Minibinder variants against a putative RNaseH-like domain protein

The starting design is an 84-residue minibinder that lays its second helix across a putative RNaseH-like domain protein, with its first helix adding contacts along a target loop.

Target sequence: MKIIGVDPGISGGVVLLDTEACSLTVADMPTEPSTKGRRLASSALLTVFLHDVQPDHIFLEEVGVRPGEGAVGAFSFGRGLGRLEGVAAGTRTALTTVTPQEWKRVTKTPADKKRAIARAYQLFPRCVKLFQGPRGGEKDGRAEAALIAFYGAMKLGVVPKAPIEPAEFPA

Starting binder sequence: NRNRGGNLSDEEYKRIVSKQLSELERDLQERRRRLEREREELEREAGSLSPRELEERREFLRAQFREFRLHMRWLERAKEEFLQ

In silico complex, binder last:
Amino acid sequence: MKIIGVDPGISGGVVLLDTEACSLTVADMPTEPSTKGRRLASSALLTVFLHDVQPDHIFLEEVGVRPGEGAVGAFSFGRGLGRLEGVAAGTRTALTTVTPQEWKRVTKTPADKKRAIARAYQLFPRCVKLFQGPRGGEKDGRAEAALIAFYGAMKLGVVPKAPIEPAEFPA
Amino acid sequence: NRNRGGNLSDEEYKRIVSKQLSELERDLQERRRRLEREREELEREAGSLSPRELEERREFLRAQFREFRLHMRWLERAKEEFLQ
Repeated sequence: MKIIGVDPGISGGVVLLDTEACSLTVADMPTEPSTKGRRLASSALLTVFLHDVQPDHIFLEEVGVRPGEGAVGAFSFGRGLGRLEGVAAGTRTALTTVTPQEWKRVTKTPADKKRAIARAYQLFPRCVKLFQGPRGGEKDGRAEAALIAFYGAMKLGVVPKAPIEPAEFPA
Repeated sequence: NRNRGGNLSDEEYKRIVSKQLSELERDLQERRRRLEREREELEREAGSLSPRELEERREFLRAQFREFRLHMRWLERAKEEFLQ
């Protein structure tokens, strides 16, 4: 099965877990400018990505308004979520939203960010370089997207038993 | 044949989407130019970094160029899908 995990937001990630090929592929969220200078997920690029990949299921993190989040930030984040859900529907791609509490519980991922990244290393020990960078914090969205994809594999009963290898999206 | 809904409707759709994809392409090309400037800045400060720090910073930039090329490929796919 081809399972996509999404950590939403402009700094989030899109992860493909191919449970038959036993491979993990990551990409940054494709974004475009908006009229207010804020960036949003690109509906056009996500559409062709889904058409090219033909995933079986998308697991998207559902996030509400966070403590201290301003109205403009919450609105922009909501627009991004709506674009992802709309593109999935328009491409007839199955999509399940999942709360952080649920996927962290099922994957045994601690709430602490540093320990959550360590959990991704435990589940994807051959993909560690996909989650690392000089600034550390820029890679945690990829780690969370990978954990969300792994949650999807658990829920669908298709967790790979062979080691998961890093791969790249084709040209 | 895609003319079953009327030629003017198809032409207007393609014109609107073509303008949107052109704006996205300009944005991606600006991202490429910014990455090129960041690479040049890194090379100017290279002497103040350890060899290990320099290579890590270079690898990070290579990764960002790979992301740019991936998003450009998706843009070309979008032109093929929506403008043909």

Binder W74, L75, A78 and F82 cover a largely nonpolar target patch that includes P30, A44, L45, V48 and F49. Binder E67 and H71 hydrogen-bond to the backbone of target D28, while binder D27 and R77 form salt bridges with target R39 and D52, respectively. All structures and outcomes here are computed predictions, with no binding measured. Each mutant is made from, and compared with, the best design so far, called the baseline.

R31S+A78Y yields a binder predicted to grip the target much less firmly than the baseline. Binder R31 only grazes target D28, whereas A78 sits against target V48, and the mutant cannot be placed reliably. A tyrosine may be too large for the alanine's space, though the two effects cannot be separated.

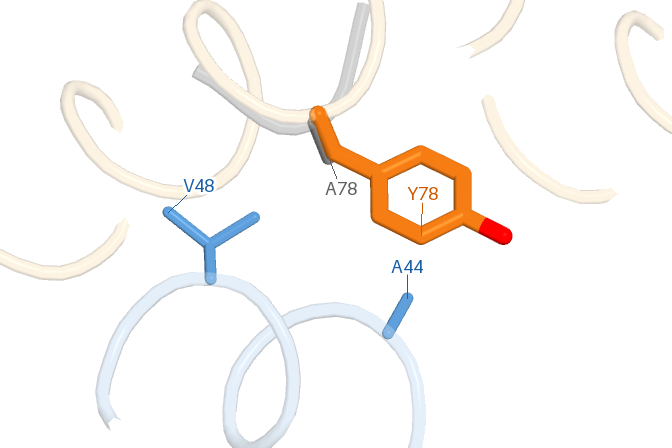
Binder A78Y beside target A44 and V48, with the old side chain in gray, the new one in orange and target residues in blue. These views use one predicted model apiece and draw its polar contacts as dashes; a bond that most other predictions lack is treated as absent in the text.

In this model, F60Q appears to leave the binder no better or worse at binding. The glutamine keeps the phenylalanine's contact with target P134 and also reaches R135 and G136. Binder E38 gains a salt bridge with target R135, and binder Q64 meets P134. These additions bring no clear benefit, and F60 stays.

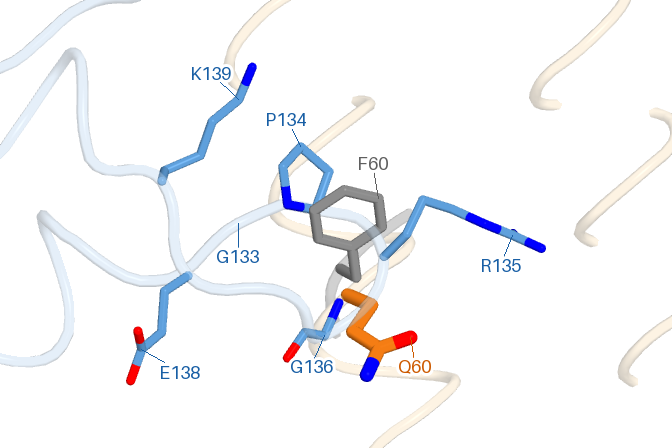
Binder F60Q with target P134, R135, G136 and their neighbors.

The modeled complex suggests that R57V+A78V greatly loosens binding. Binder R57 has no consistent target partner, so suspicion falls on placing a branched valine against target V48. However, the mutant has no dependable placement, and either valine could also destabilize the helix.

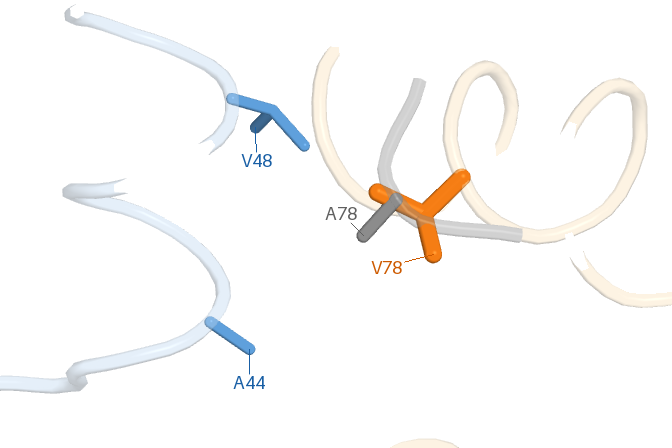
Binder A78V, laid onto the earlier design's pose, with target A44 and V48.

E81S gives a binder expected to hold the target far less firmly. The glutamate lies against target V48 and H51 and hydrogen-bonds to the histidine. Serine is probably too short to cover that surface, and the mutant's position on the target becomes uncertain.

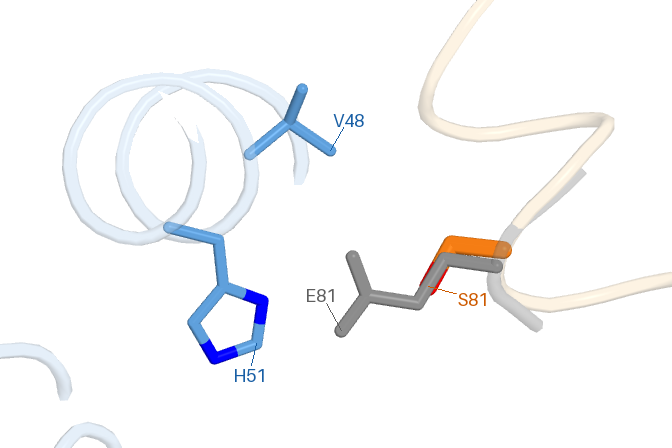
Binder E81S with target V48 and H51.

In the model, R73D appears to make the binder much worse at binding. The arginine rests on target A171, and no clear binding mode emerges with aspartate. A short, acidic side chain plausibly suits the nonpolar target stretch from F169 to A171 less well than arginine's long hydrocarbon stem.

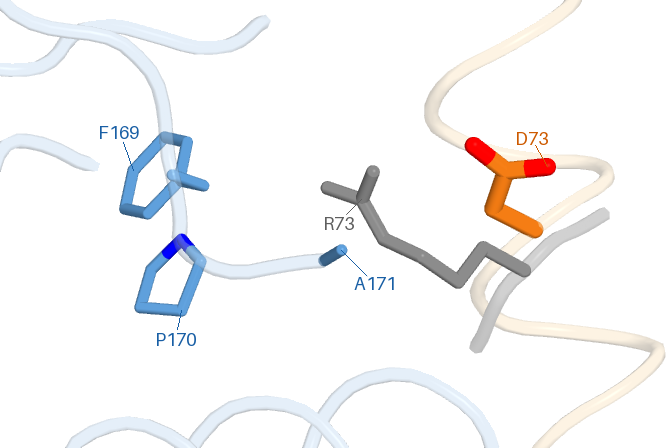
Binder R73D with target F169, P170 and A171.

The prediction for L24K is much looser binding than the baseline. This first-helix leucine nestles against target E32 and L45. Lysine could in principle pair with E32, but the mutant finds no settled position, perhaps because a charge is costly to bury beside L45.

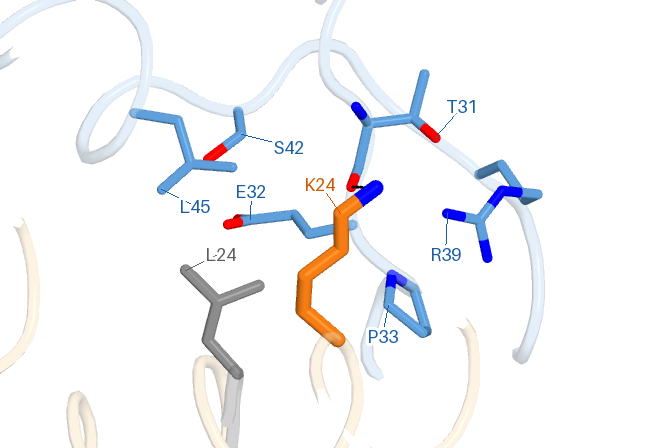
Binder L24K with target E32, L45 and nearby residues.

E67Y yields a binder with a far weaker predicted grip. Besides its backbone hydrogen bond, the glutamate forms a salt bridge with target R142, although it lies near the like charge of target D28. Tyrosine removes that repulsion, yet the complex becomes ill defined. It cannot form the salt bridge, and its ring may fit poorly against the target strand.

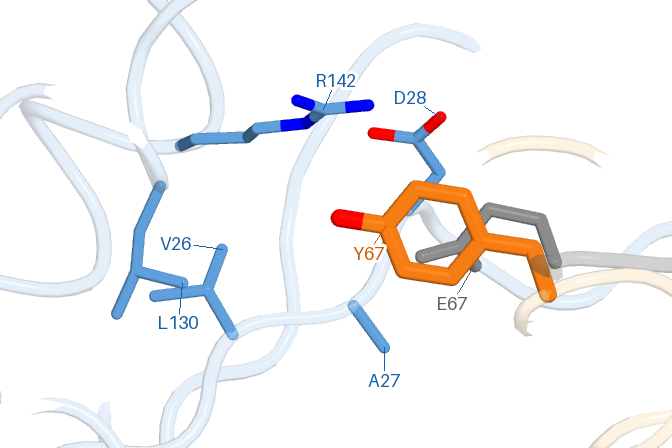
Binder E67Y with target V26, A27, D28, L130 and R142.

As modeled, L21I leaves the binder worse at binding. The leucine, in the first helix, only brushes target A44, so its contacts do not explain why the isoleucine mutant fails to dock convincingly.

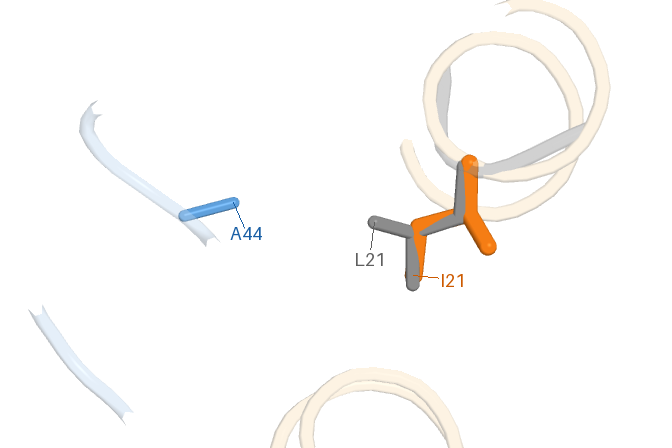
Binder L21I with target A44.

The model suggests that A78T sharply loosens binding. Here the alanine facing target V48 is changed alone, and that is enough to lose a well-defined complex. Together with the tyrosine and valine mutants, this points to a site with room for only a very small side chain.

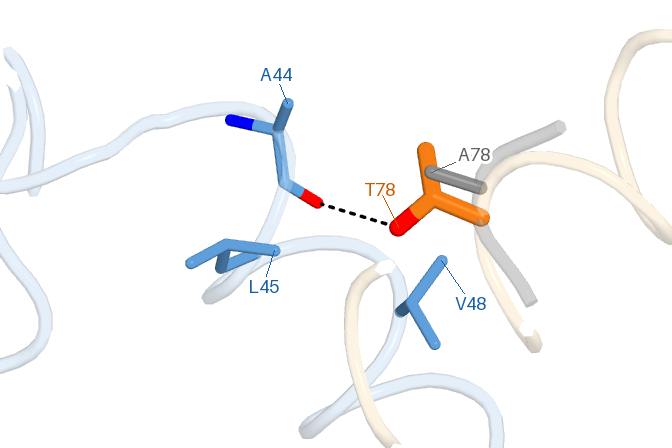
Binder A78T with target A44, L45 and V48.

E67R produces a binder predicted to grip less firmly than the baseline. Arginine could complement target D28, but it replaces the glutamate's attraction to target R142 with a likely repulsion. That reading is tentative, since the mutant's placement is unreliable.

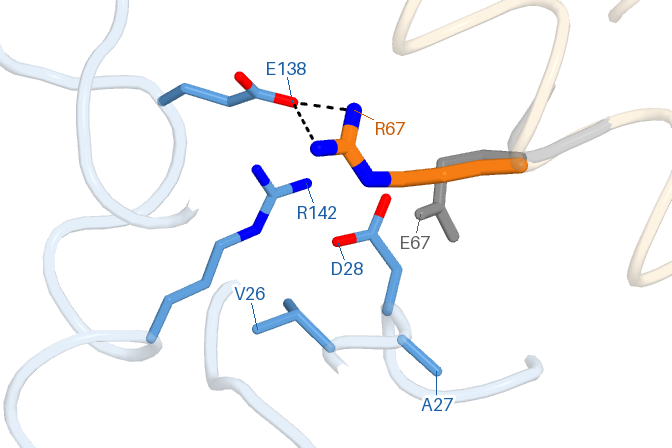
Binder E67R with target V26, A27, D28, E138 and R142.

In this model, H71R+L75Y appears to leave the binder far worse at binding. Binder H71 hydrogen-bonds to the target D28 backbone and leans on P30, while binder L75 meets target L45. The mutant has no clear docked arrangement. Either larger side chain could crowd the middle of the interface.

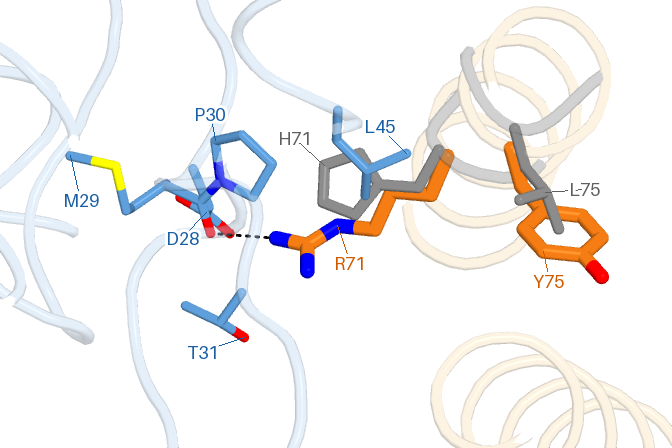
Binder H71R+L75Y with target D28, M29, P30, T31 and L45.

Modeling indicates that L24Y+F60S loosens binding considerably. The substitutions replace the leucine against target E32 and L45 and the ring against target P134, leaving the binder's orientation unresolved. Since binder position 60 tolerates glutamine and position 24 does not tolerate lysine, L24Y is the likelier cause, though it is not tested alone.

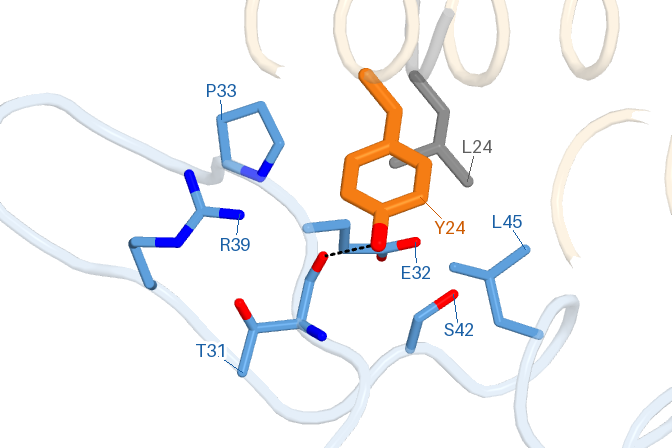
Binder L24Y with target E32, L45 and nearby residues.

W74F yields a binder expected to grip much less firmly. The tryptophan spans target P30, L45 and F49 at the center of the nonpolar patch. Phenylalanine is also aromatic but probably too small to fill that space, and no trustworthy complex is predicted.

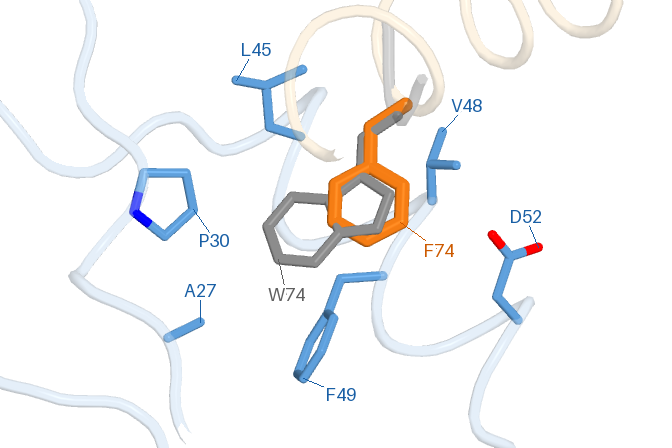
Binder W74F with target A27, P30, L45, V48, F49 and D52.

In this model, E67Q+R73F appears to leave the binder far better at binding. Binder Q67 keeps the hydrogen bond to the target D28 backbone and lies against A27 and D28. It gives up the salt bridge with target R142 but no longer puts a negative charge beside D28. Binder F73 keeps the contact with target A171 and adds P170, whose ring is a natural partner for an aromatic face. Either substitution or both may account for the gain, and the pair becomes the new baseline.

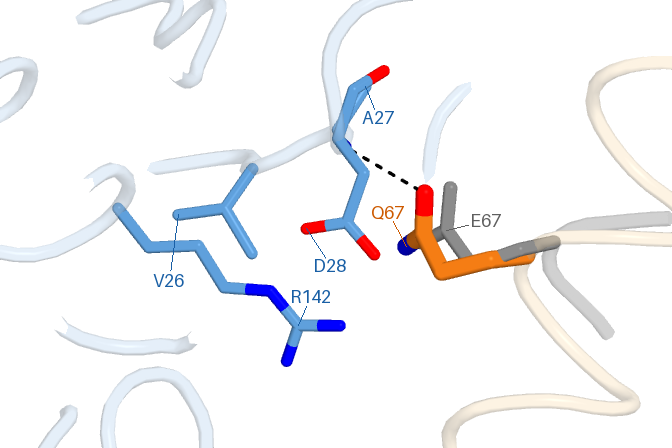
Binder E67Q with target V26, A27, D28 and R142.

The modeled complex suggests that E81W leaves binding about unchanged from this baseline. Tryptophan still touches target V48 and H51 but lacks the hydrogen bond to H51. Its broad ring may roughly offset that loss, and the substitution is not kept.

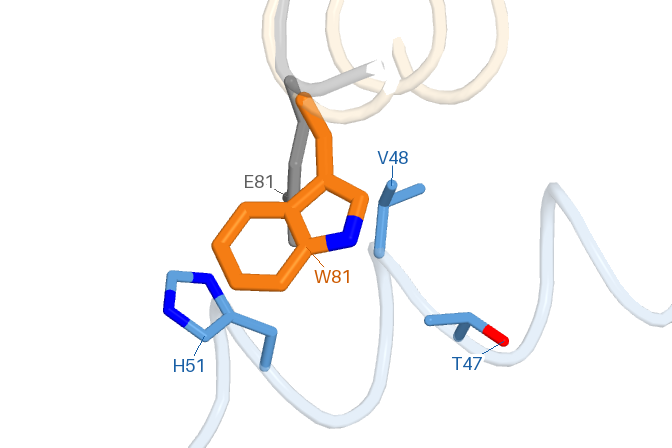
Binder E81W with target T47, V48 and H51.

F82D gives a binder with a much weaker computed hold. The phenylalanine covers target A44, T47 and V48, whereas aspartate makes no lasting contact. Neighboring binder E81 also loses its contact with target V48 and its hydrogen bond to H51, suggesting that the ring anchors this end of the helix.

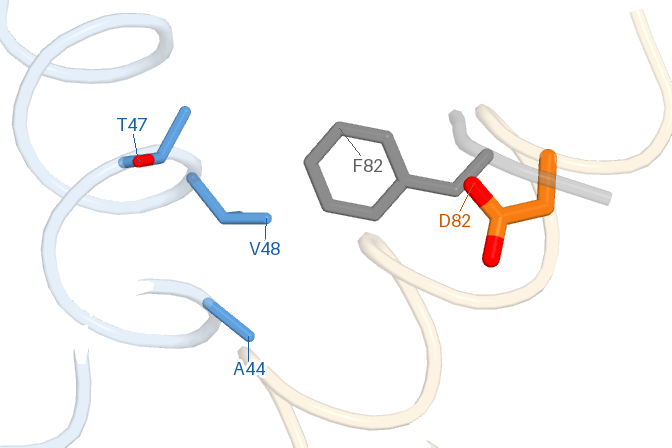
Binder F82D with target A44, T47 and V48.

As modeled, E81Y makes the binder better at binding. Tyrosine loses the hydrogen bond to target H51 but keeps touching V48 and H51 and extends to T47, which tryptophan does not. That fit may explain the difference between the two rings. Binder H71 and W74 also gain contacts with target D28 and A27, respectively, and E81Y joins the baseline.

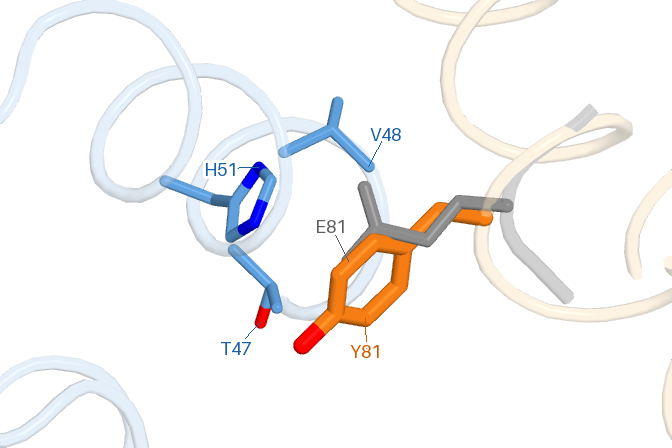
Binder E81Y with target T47, V48 and H51.

The modeled complex suggests that A63D tightens binding. The alanine, in the second helix, has no regular target partner, while aspartate forms salt bridges with target K139 and R142. These seem to outweigh its nearness to the like charge of target D28. Binder F60 trades a contact with target G133 for one with K139, and binder H71 loses its added contact with D28 but keeps the hydrogen bond. A63D is retained.

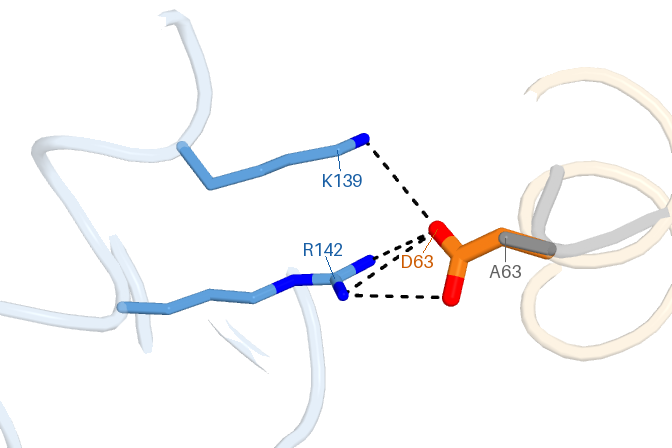
Binder A63D with target K139 and R142.

The best design overall carries A63D+E67Q+R73F+E81Y. Its interface is confidently modeled, and it is predicted to bind far better than the starting design.

Final binder sequence: NRNRGGNLSDEEYKRIVSKQLSELERDLQERRRRLEREREELEREAGSLSPRELEERREFLRDQFRQFRLHMFWLERAKEYFLQ

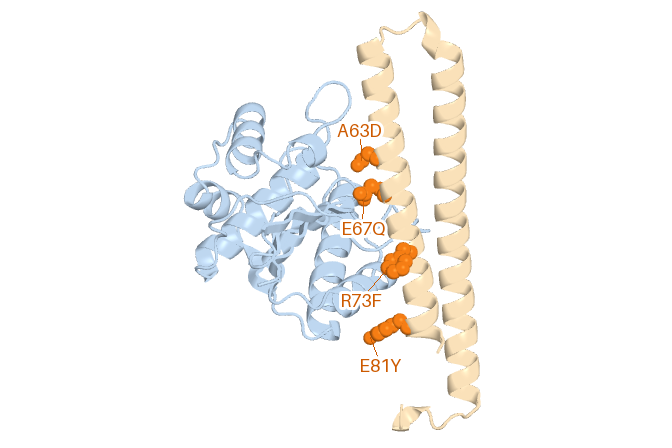
The whole final complex, with the target in pale blue, the binder in pale orange and the side chains that differ from the start as orange spheres.

The predictions favor a helix that closely matches the target's nonpolar patch, with tryptophan at binder position 74, a small alanine at 78, phenylalanine at 82 and tyrosine at 81, supported by leucine at 24. Binder L21, H71 and L75 are best left in place, although the latter two are only changed together. The predictions also favor aspartate at binder position 63, facing target K139 and R142, and the combination of a neutral hydrogen-bonding glutamine at 67 with an aromatic ring at 73. Binder position 60 accepts either phenylalanine or glutamine.

On the same evidence, the changes to avoid in the binder are added bulk at 78, a smaller ring at 74, serine at 81, aspartate at 73 or 82, lysine at 24, and tyrosine or arginine at 67.